# Editing a nanobody against a bacterial phosphohydrolase

Target, a bacterial phosphohydrolase: MTLFLTALKFAAVKHCNQRRKDRKATPYINHPIEVADILWQIGGVRDMVTIVGALLHDTLEDTDTTPAEIHNRFGAEVLALVQEVTDDKSLPKRERKRLQIEHAPHNSARAKQVKLGDKISNVHDLIHSPPHDWSWKRRQEYLDWAEQVVAGLRGANPALEAHYDALSAETKEALAAKSE

Starting nanobody binder, numbered sequentially along its chain: EVQLVESGGGLVQPGGSLRLSCAASGVISNIYVTGWFRQAPGKGREFVATHIYVSSGGRTNYADSVKGRFTISRDNAGNSVYLQMNSLRAEDTAVYYCLFLERRSSYPLDVYAYWGQGTQVTVSS

Modelled complex:
């Protein structure tokens, strides 16, 4: 409980001025909370390193958080997990997306579960809370890319995988209907 | 509370067949995924088969290792799912678990996972 609340407060502070790109510009902290909740409720994940990693998974990528801050507050295992799921922002966006596909089969079980939860949340949002300016084609391209990443994450969490497959199928149907 | 109960496991020779059943002890409304997973000693739980319910009809998926030999099905009442296993091999020896995913509210991620307790399948001569 204490480690969970500490991580939640840390992430909320770090993301406090960050907004999602949906029409309502909702607080960005809602995303890491949703990812942690997906892991807990659907995935049955109870490993606190994994849950805390989900809460913090965008802090190195999107905020001024340093690895030292994460290490000092949450320890080496949490830091390693967050680093494992953080893209190298020195690379072009297209290269980062390609590397996510290549690295997915080699990720730790903890990282695979965080990434599965992240893809579930993002795919859900393509219909229910889409980025304001994304075309239907751009949403379809995201779904296609996400499926390639998830293919490498298989084996990590059966319930998350089953949910992702149902969500992906429903999302494909909804996007096809709207593109007309 | 509703529980899933597997049956139909047992000892069978290579090349044989078994039919696994999974029944809910009560009503689970709004099931959108049913599936079978298995776990051999010392290994993680691996995907075997799923049936996914979408508005355009159901979809089935199988692990490559079981395609053409195993068939997932569900009764139309929705509370039982089956796994027909043909041409069984020693590699199919495992505890088999069924999975139901239920949507519990209009919030799309308000999902509950029901797991069965497992049934042993042993394929040996």
């Amino acid at each position: 409980m204490t480690l969970f609340l500490t991580a939640l407060k840390f992430a909320a502070v770090k993301h406090c001025n960050q907004r999602r790109k949906d029409r309502k510009a909702t607080p960005y902290i809602n995303h890491p909370i949703e990812v942690a909740d997906i892991l807990w409720q659907i995935g049955g994940v109870r490993d606190m390193v994994t849950i805390v990693g989900a809460l913090l998974h965008d802090t190195l990528e999107d905020t001024d958080t340093t690895p030292a801050e994460i290490h000092n507050r949450f320890g080496a295992e949490v830091l390693a997990l967050v680093q494992e799921v953080t893209d190298d922002k020195s690379l072009p966006k297209r290269e980062r997306k390609r590397l996510q596909i290549e690295h997915a089969p080699h990720n730790s079980a903890r990282a695979k579960q965080v990434k599965l939860g992240d893809k579930i949340s993002n795919v859900h949002d393509l219909i229910h809370s889409p980025p304001h300016d994304w075309s239907w084609k751009r949403r379809q391209e995201y779904l296609d890319w996400a499926e390639q990443v998830v293919a490498g994450l298989r084996g990590a969490n059966p319930a998350l995988e089953a949910h992702y497959d149902a969500l992906s199928a429903e999302t494909k149907e909804a996007l096809a209907a709207k593109s007309e | 509370e509703v529980q899933l109960v597997e049956s139909g496991g047992g000892l069978v020779q290579p090349g044989g067949s078994l039919r696994l059943s999974c029944a809910a002890s009560g009503v689970i409304s709004n099931i959108y995924v049913t599936g079978w997973f298995r776990q051999a000693p010392g290994k993680g739980r691996e995907f075997v088969a799923t049936h996914i319910y979408v508005s355009s009809g159901g979809r089935t998926n199988y692990a490559d290792s079981v395609k053409g030999r195993f068939t997932i099905s569900r009764d139309n009442a929705g509370n039982s799912v089956y796994l027909q296993m043909n041409s069984l091999r020693a590699e199919d020896t495992a505890v088999y678990y069924c999975l139901f995913l239920e949507r519990r509210s209009s919030y799309p991620l308000d999902v509950y996972a029901y797991w069965g307790q497992g049934t042993q399948v042993t394929v040996s001569s």

All structures and binding outcomes here are computed, and none has been tested experimentally.

## Candidate 1

Problem: Is binding unaffected by changing the binder's R to N at position 103 and P to S at position 108, both in CDR3?

Solution: No, predicted binding drops. In the template, the best design so far, R103 forms a salt bridge with target E170 and P108 rests on target H124. Neutral N cannot keep that bridge, and the candidate has no reliable placement.

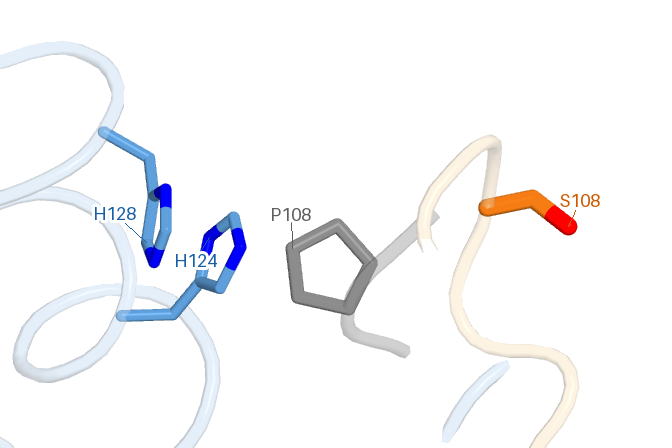
P to S at position 108, overlaid on the earlier pose, with the old side chain gray, the new orange, and target H124 and H128 blue. In every panel, a dashed line is a polar contact in that particular model; the discussion ignores those that don't recur across predictions.

## Candidate 2

Problem: What does L to Y at position 101, in CDR3, do to binding?

Solution: It weakens predicted binding. Binder L101 sits against target A162 and H163, while Y yields no trustworthy complex. The larger, more polar side chain may not fit there.

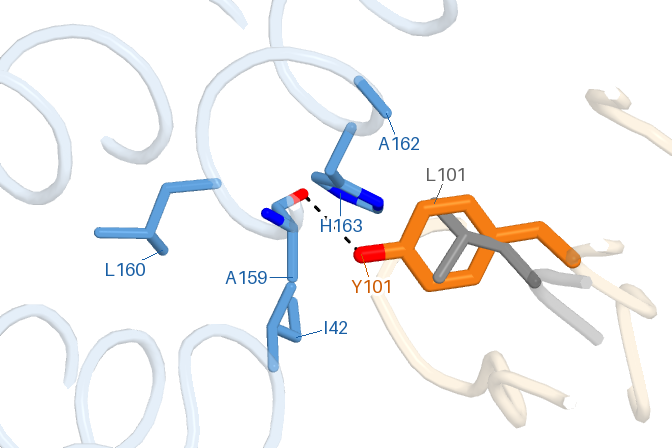
L to Y at position 101, with target A162 and H163.

## Candidate 3

Problem: Do P to F at position 108 and A to E at position 113 push affinity up or down?

Solution: Up, in the prediction, making this the template. Binder F108 reaches beyond target H124 to E34 and I38, suggesting that its broad ring covers this helical surface better. Binder E113, like the A before it, only grazes the target, though neither edit is tested alone.

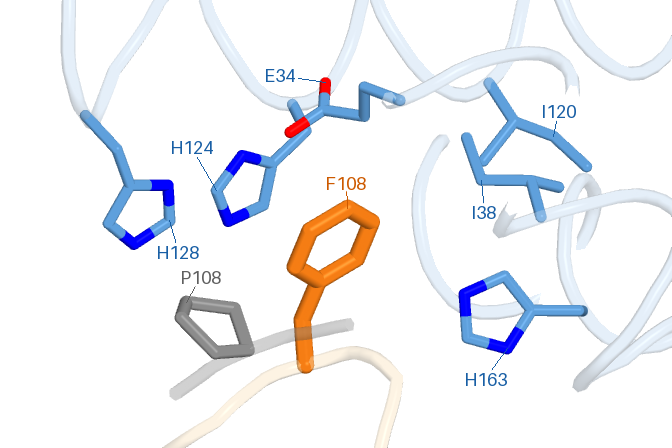
P to F at position 108, with target E34, I38 and H124.

## Candidate 4

Problem: On this template, does L to Y at position 101 make the association less stable?

Solution: Yes, it is predicted to be far less stable. Binder L101 leans on target A162, and Y again leaves the docking uncertain, consistent with limited room.

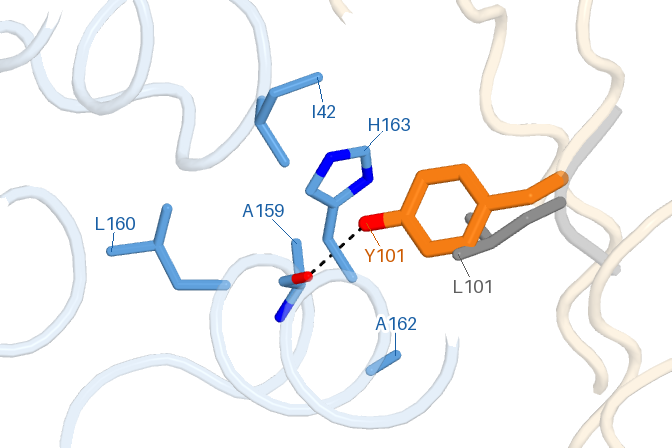
L to Y at position 101, beside target A159, A162 and H163.

## Candidate 5

Problem: Would R to Y at position 59, in CDR2, with L to Y at position 101 be preferred over the template?

Solution: No, the template is expected to bind far better. Its R59 only brushes target A169. No dependable complex emerges, and Y101 alone could account for that.

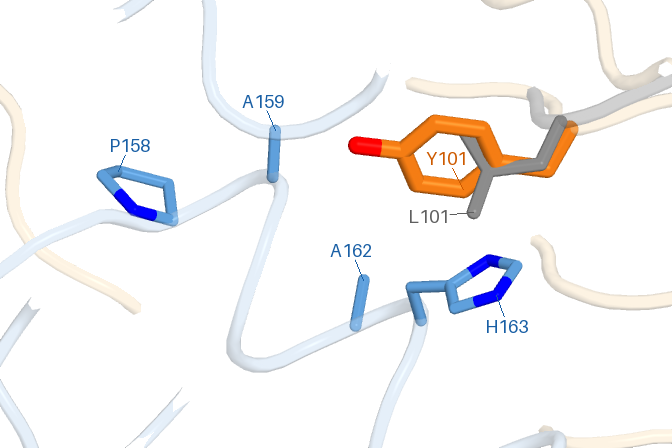
L to Y at position 101, near target P158, A159 and A162.

## Candidate 6

Problem: Do R to P at position 103 and L to F at position 109 make a better binder?

Solution: No, it is predicted far worse. Binder R103 pairs with target E170, and binder L109 lies against target D37, I38 and I42. P removes the charge and constrains the backbone, while F adds bulk. Either could explain the unresolved placement.

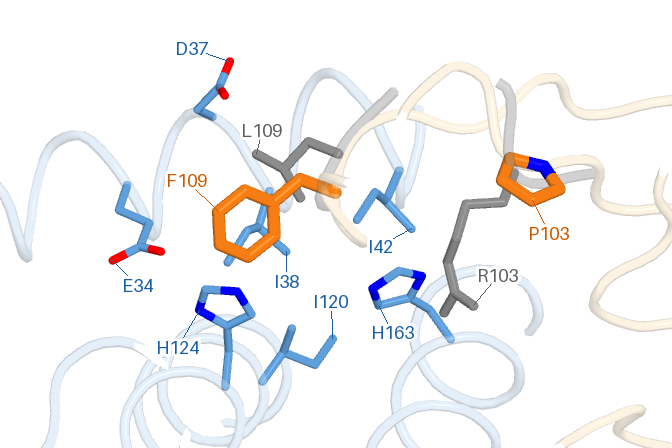
R to P at position 103 and L to F at position 109, with target D37, I38 and I42.

## Candidate 7

Problem: Is it true that R to T at position 103 leaves binding unaffected?

Solution: No, computed binding falls sharply. Short, neutral T cannot form R's salt bridge to target E170, and no convincing pose remains. This lone edit suggests that the charge pair helps anchor CDR3.

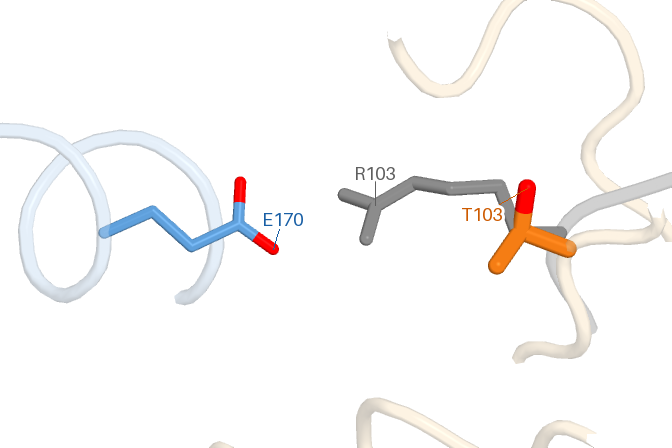
R to T at position 103, overlaid on the earlier pose, with target E170.

## Candidate 8

Problem: What do R to Y at position 103 and L to I at position 109 do to binding?

Solution: They greatly weaken predicted binding. Y offers target E170 no positive charge, while I changes the shape presented to target D37, I38 and I42. The new contacts are uncertain, but losing R may be explanation enough.

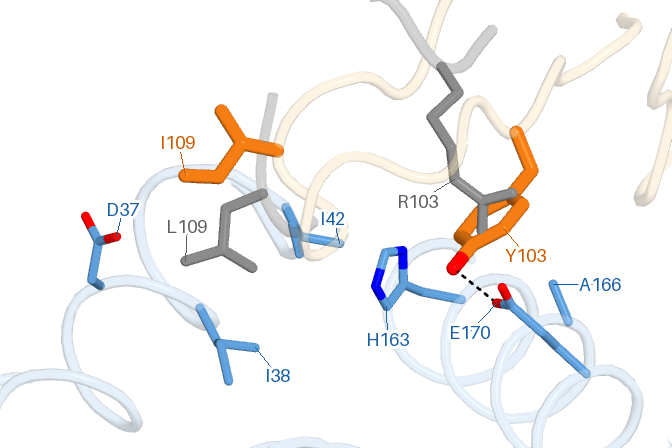
R to Y at position 103 and L to I at position 109, with target I38, I42 and E170.

## Candidate 9

Problem: Which way do S to K at position 55 and Y to K at position 107 move affinity?

Solution: Neither way appreciably, by prediction, so the template stays. Binder S55 hydrogen-bonds to target E173, which K55 merely skims, and position 107 loses a faint touch on target D37. The contacts do not explain why the lost bonds cost so little.

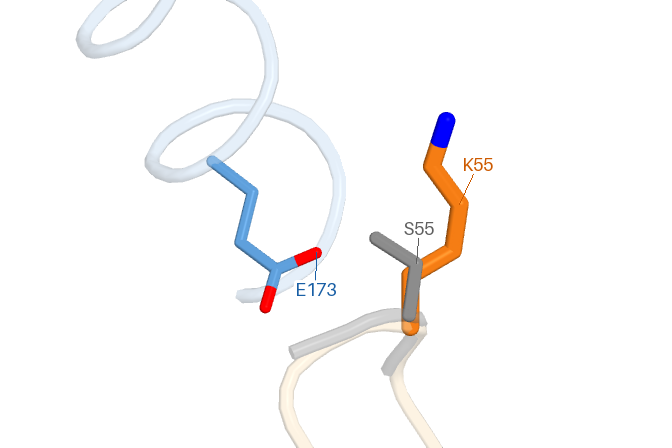
S to K at position 55, with target E173.

## Candidate 10

Problem: Do I to V at position 52, in CDR2, and Y to N at position 107 destabilize the association?

Solution: No, the modelled association is far more stable, and both edits enter the template. V52 keeps I's contacts with target D165, A166 and A169, while N107 makes no lasting contact. Binder Y32, V33 and F47 gain packing against target H163, A162 and R154, respectively. Perhaps the smaller V lets its neighbours settle closer.

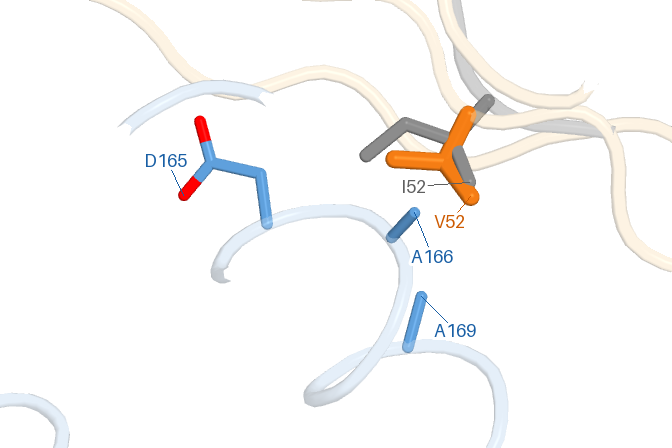
I to V at position 52, with target D165, A166 and A169.

## Candidate 11

Problem: Would V to S at position 54 with R to K at position 103 be preferred for engaging the target?

Solution: No, predictions strongly favor the template. K103 keeps the bridge to target E170. Position 54 trades packing against target A169 and E170 for a hydrogen bond to target E173, which loses its bonds to binder S55 and S56. Retaining the charge is evidently not enough here.

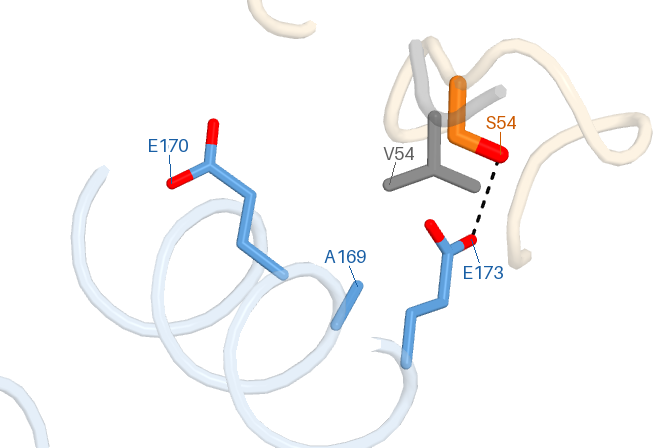
V to S at position 54, with target A169, E170 and E173.

## Candidate 12

Problem: Is the binder better with Y to H at position 32, in CDR1, and F to L at position 108?

Solution: No, it is predicted much worse. Binder Y32 hydrogen-bonds to target H163 and touches A166, while binder F108 covers target E34, I38 and H124. The smaller replacements may leave gaps, but no reliable structure shows this.

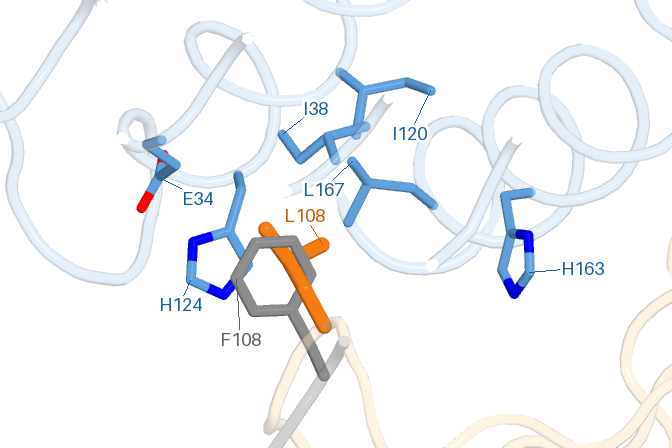
F to L at position 108, with target E34, I38 and H124.

## Candidate 13

Problem: Would S to H at position 56, in CDR2, leave binding unchanged?

Solution: No, expected binding drops steeply. The backbone still hydrogen-bonds to target E173, but the side-chain bond disappears. Binder V33 and T50 also lose packing against target A162, so the bulkier ring may shift the wider interface.

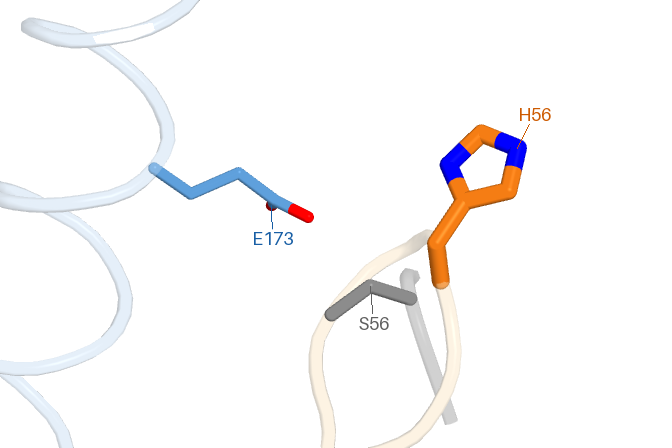
S to H at position 56, with target E173.

## Candidate 14

Problem: What happens to binding with V to S at position 54 and R to N at position 103?

Solution: It is computed to weaken greatly. The edits remove a nonpolar side chain from target A169 and E170, along with E170's charged partner. The candidate cannot be placed with confidence, and either loss could contribute.

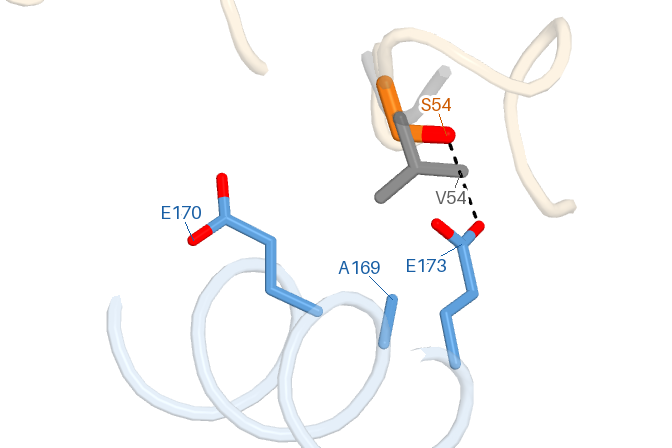
V to S at position 54, beside target A169, E170 and E173.

## Candidate 15

Problem: Does F to Y at position 108 raise or lower affinity?

Solution: It raises predicted affinity, and the template takes the edit. The ring stays on target H124, while packing against target E34 and I38 gives way to a hydrogen bond with E34. The added hydroxyl plausibly suits that carboxylate better than a bare ring edge.

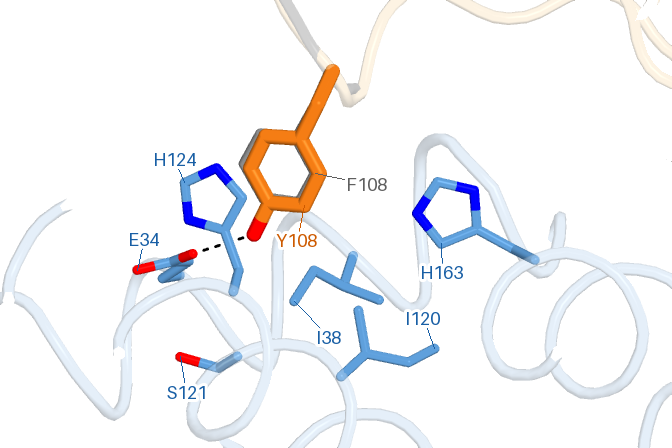
F to Y at position 108, with target E34, I38 and H124.

## Candidate 16

Problem: Does V to I at position 52 make the complex less stable?

Solution: Yes, far less stable in the model. Both residues touch target D165, A166 and A169, but with I, binder Y32 loses packing against target H163, and binder V33 against target A162 and A166. One extra carbon seems to prop the surfaces apart.

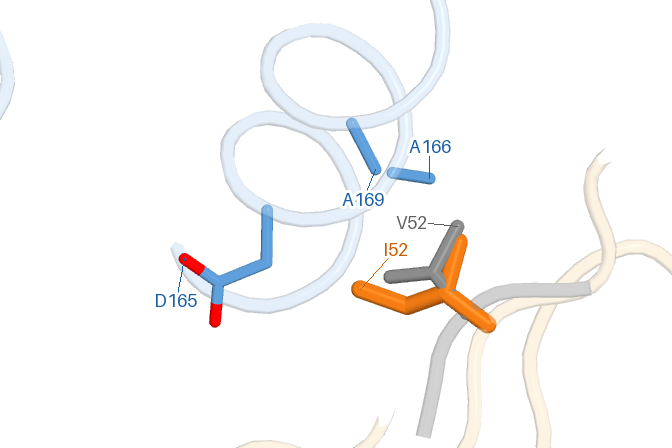
V to I at position 52, with target D165, A166 and A169.

## Candidate 17

Problem: Do V to P at position 52 and Y to R at position 108 give the better binder?

Solution: No, it is predicted far worse. P may distort the binder's backbone facing target D165, A166 and A169, and R removes the ring on target H124. Although R could in principle pair with target E34, no credible pose supports that.

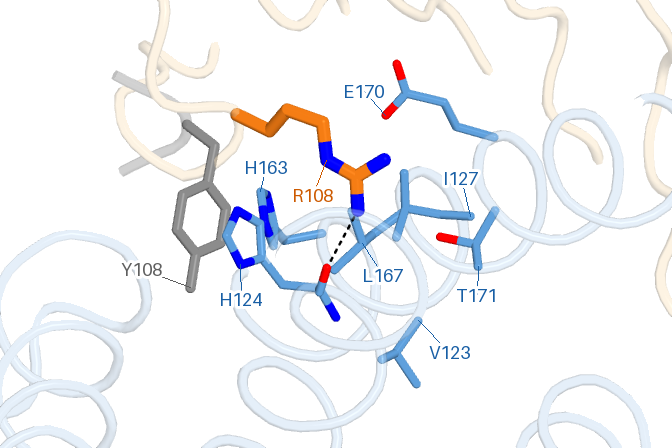
Y to R at position 108, with target H124, H163 and E170.

## What this target wants

The best design overall is candidate 15: EVQLVESGGGLVQPGGSLRLSCAASGVISNIYVTGWFRQAPGKGREFVATHVYVSSGGRTNYADSVKGRFTISRDNAGNSVYLQMNSLRAEDTAVYYCLFLERRSSNYLDVYEYWGQGTQVTVSS

It carries V52, N107, Y108 and E113, and is predicted to bind far better than the start.

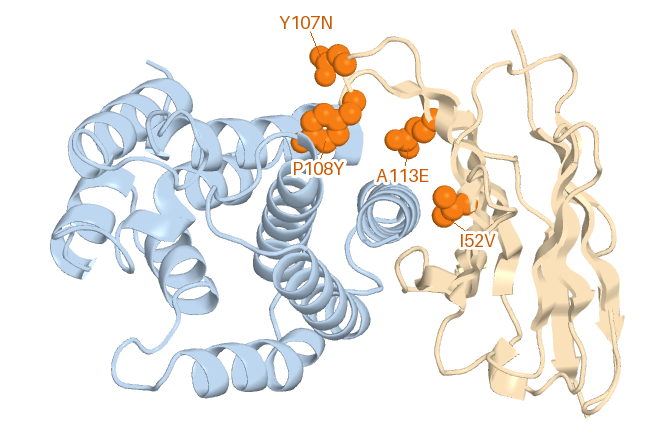
The final complex, with the target pale blue, the binder pale orange, and side chains that differ from the start as orange spheres.

The predictions favor a close fit along the target helix running through A162 to E173. On the binder, that means compact, nonpolar V52 and L101, probably helped by V54 and by Y32 bonding to target H163. Binder L109 covers target I38 and I42, while framework F37 and W115 meet target P158.

They also favor partners for the target's acidic residues: positively charged R103 for target E170, the small hydroxyl side chain of S56 for target E173, and aromatic Y108 bonding to target E34 while resting on H124. Binder N107 and E113 arrive only alongside other edits, so their own value is unknown.

The predictions argue against extra bulk at binder positions 52, 56 and 101, and against neutral residues at 103. Check an edit's neighbours too, since a side chain can keep all its own contacts while costing them theirs.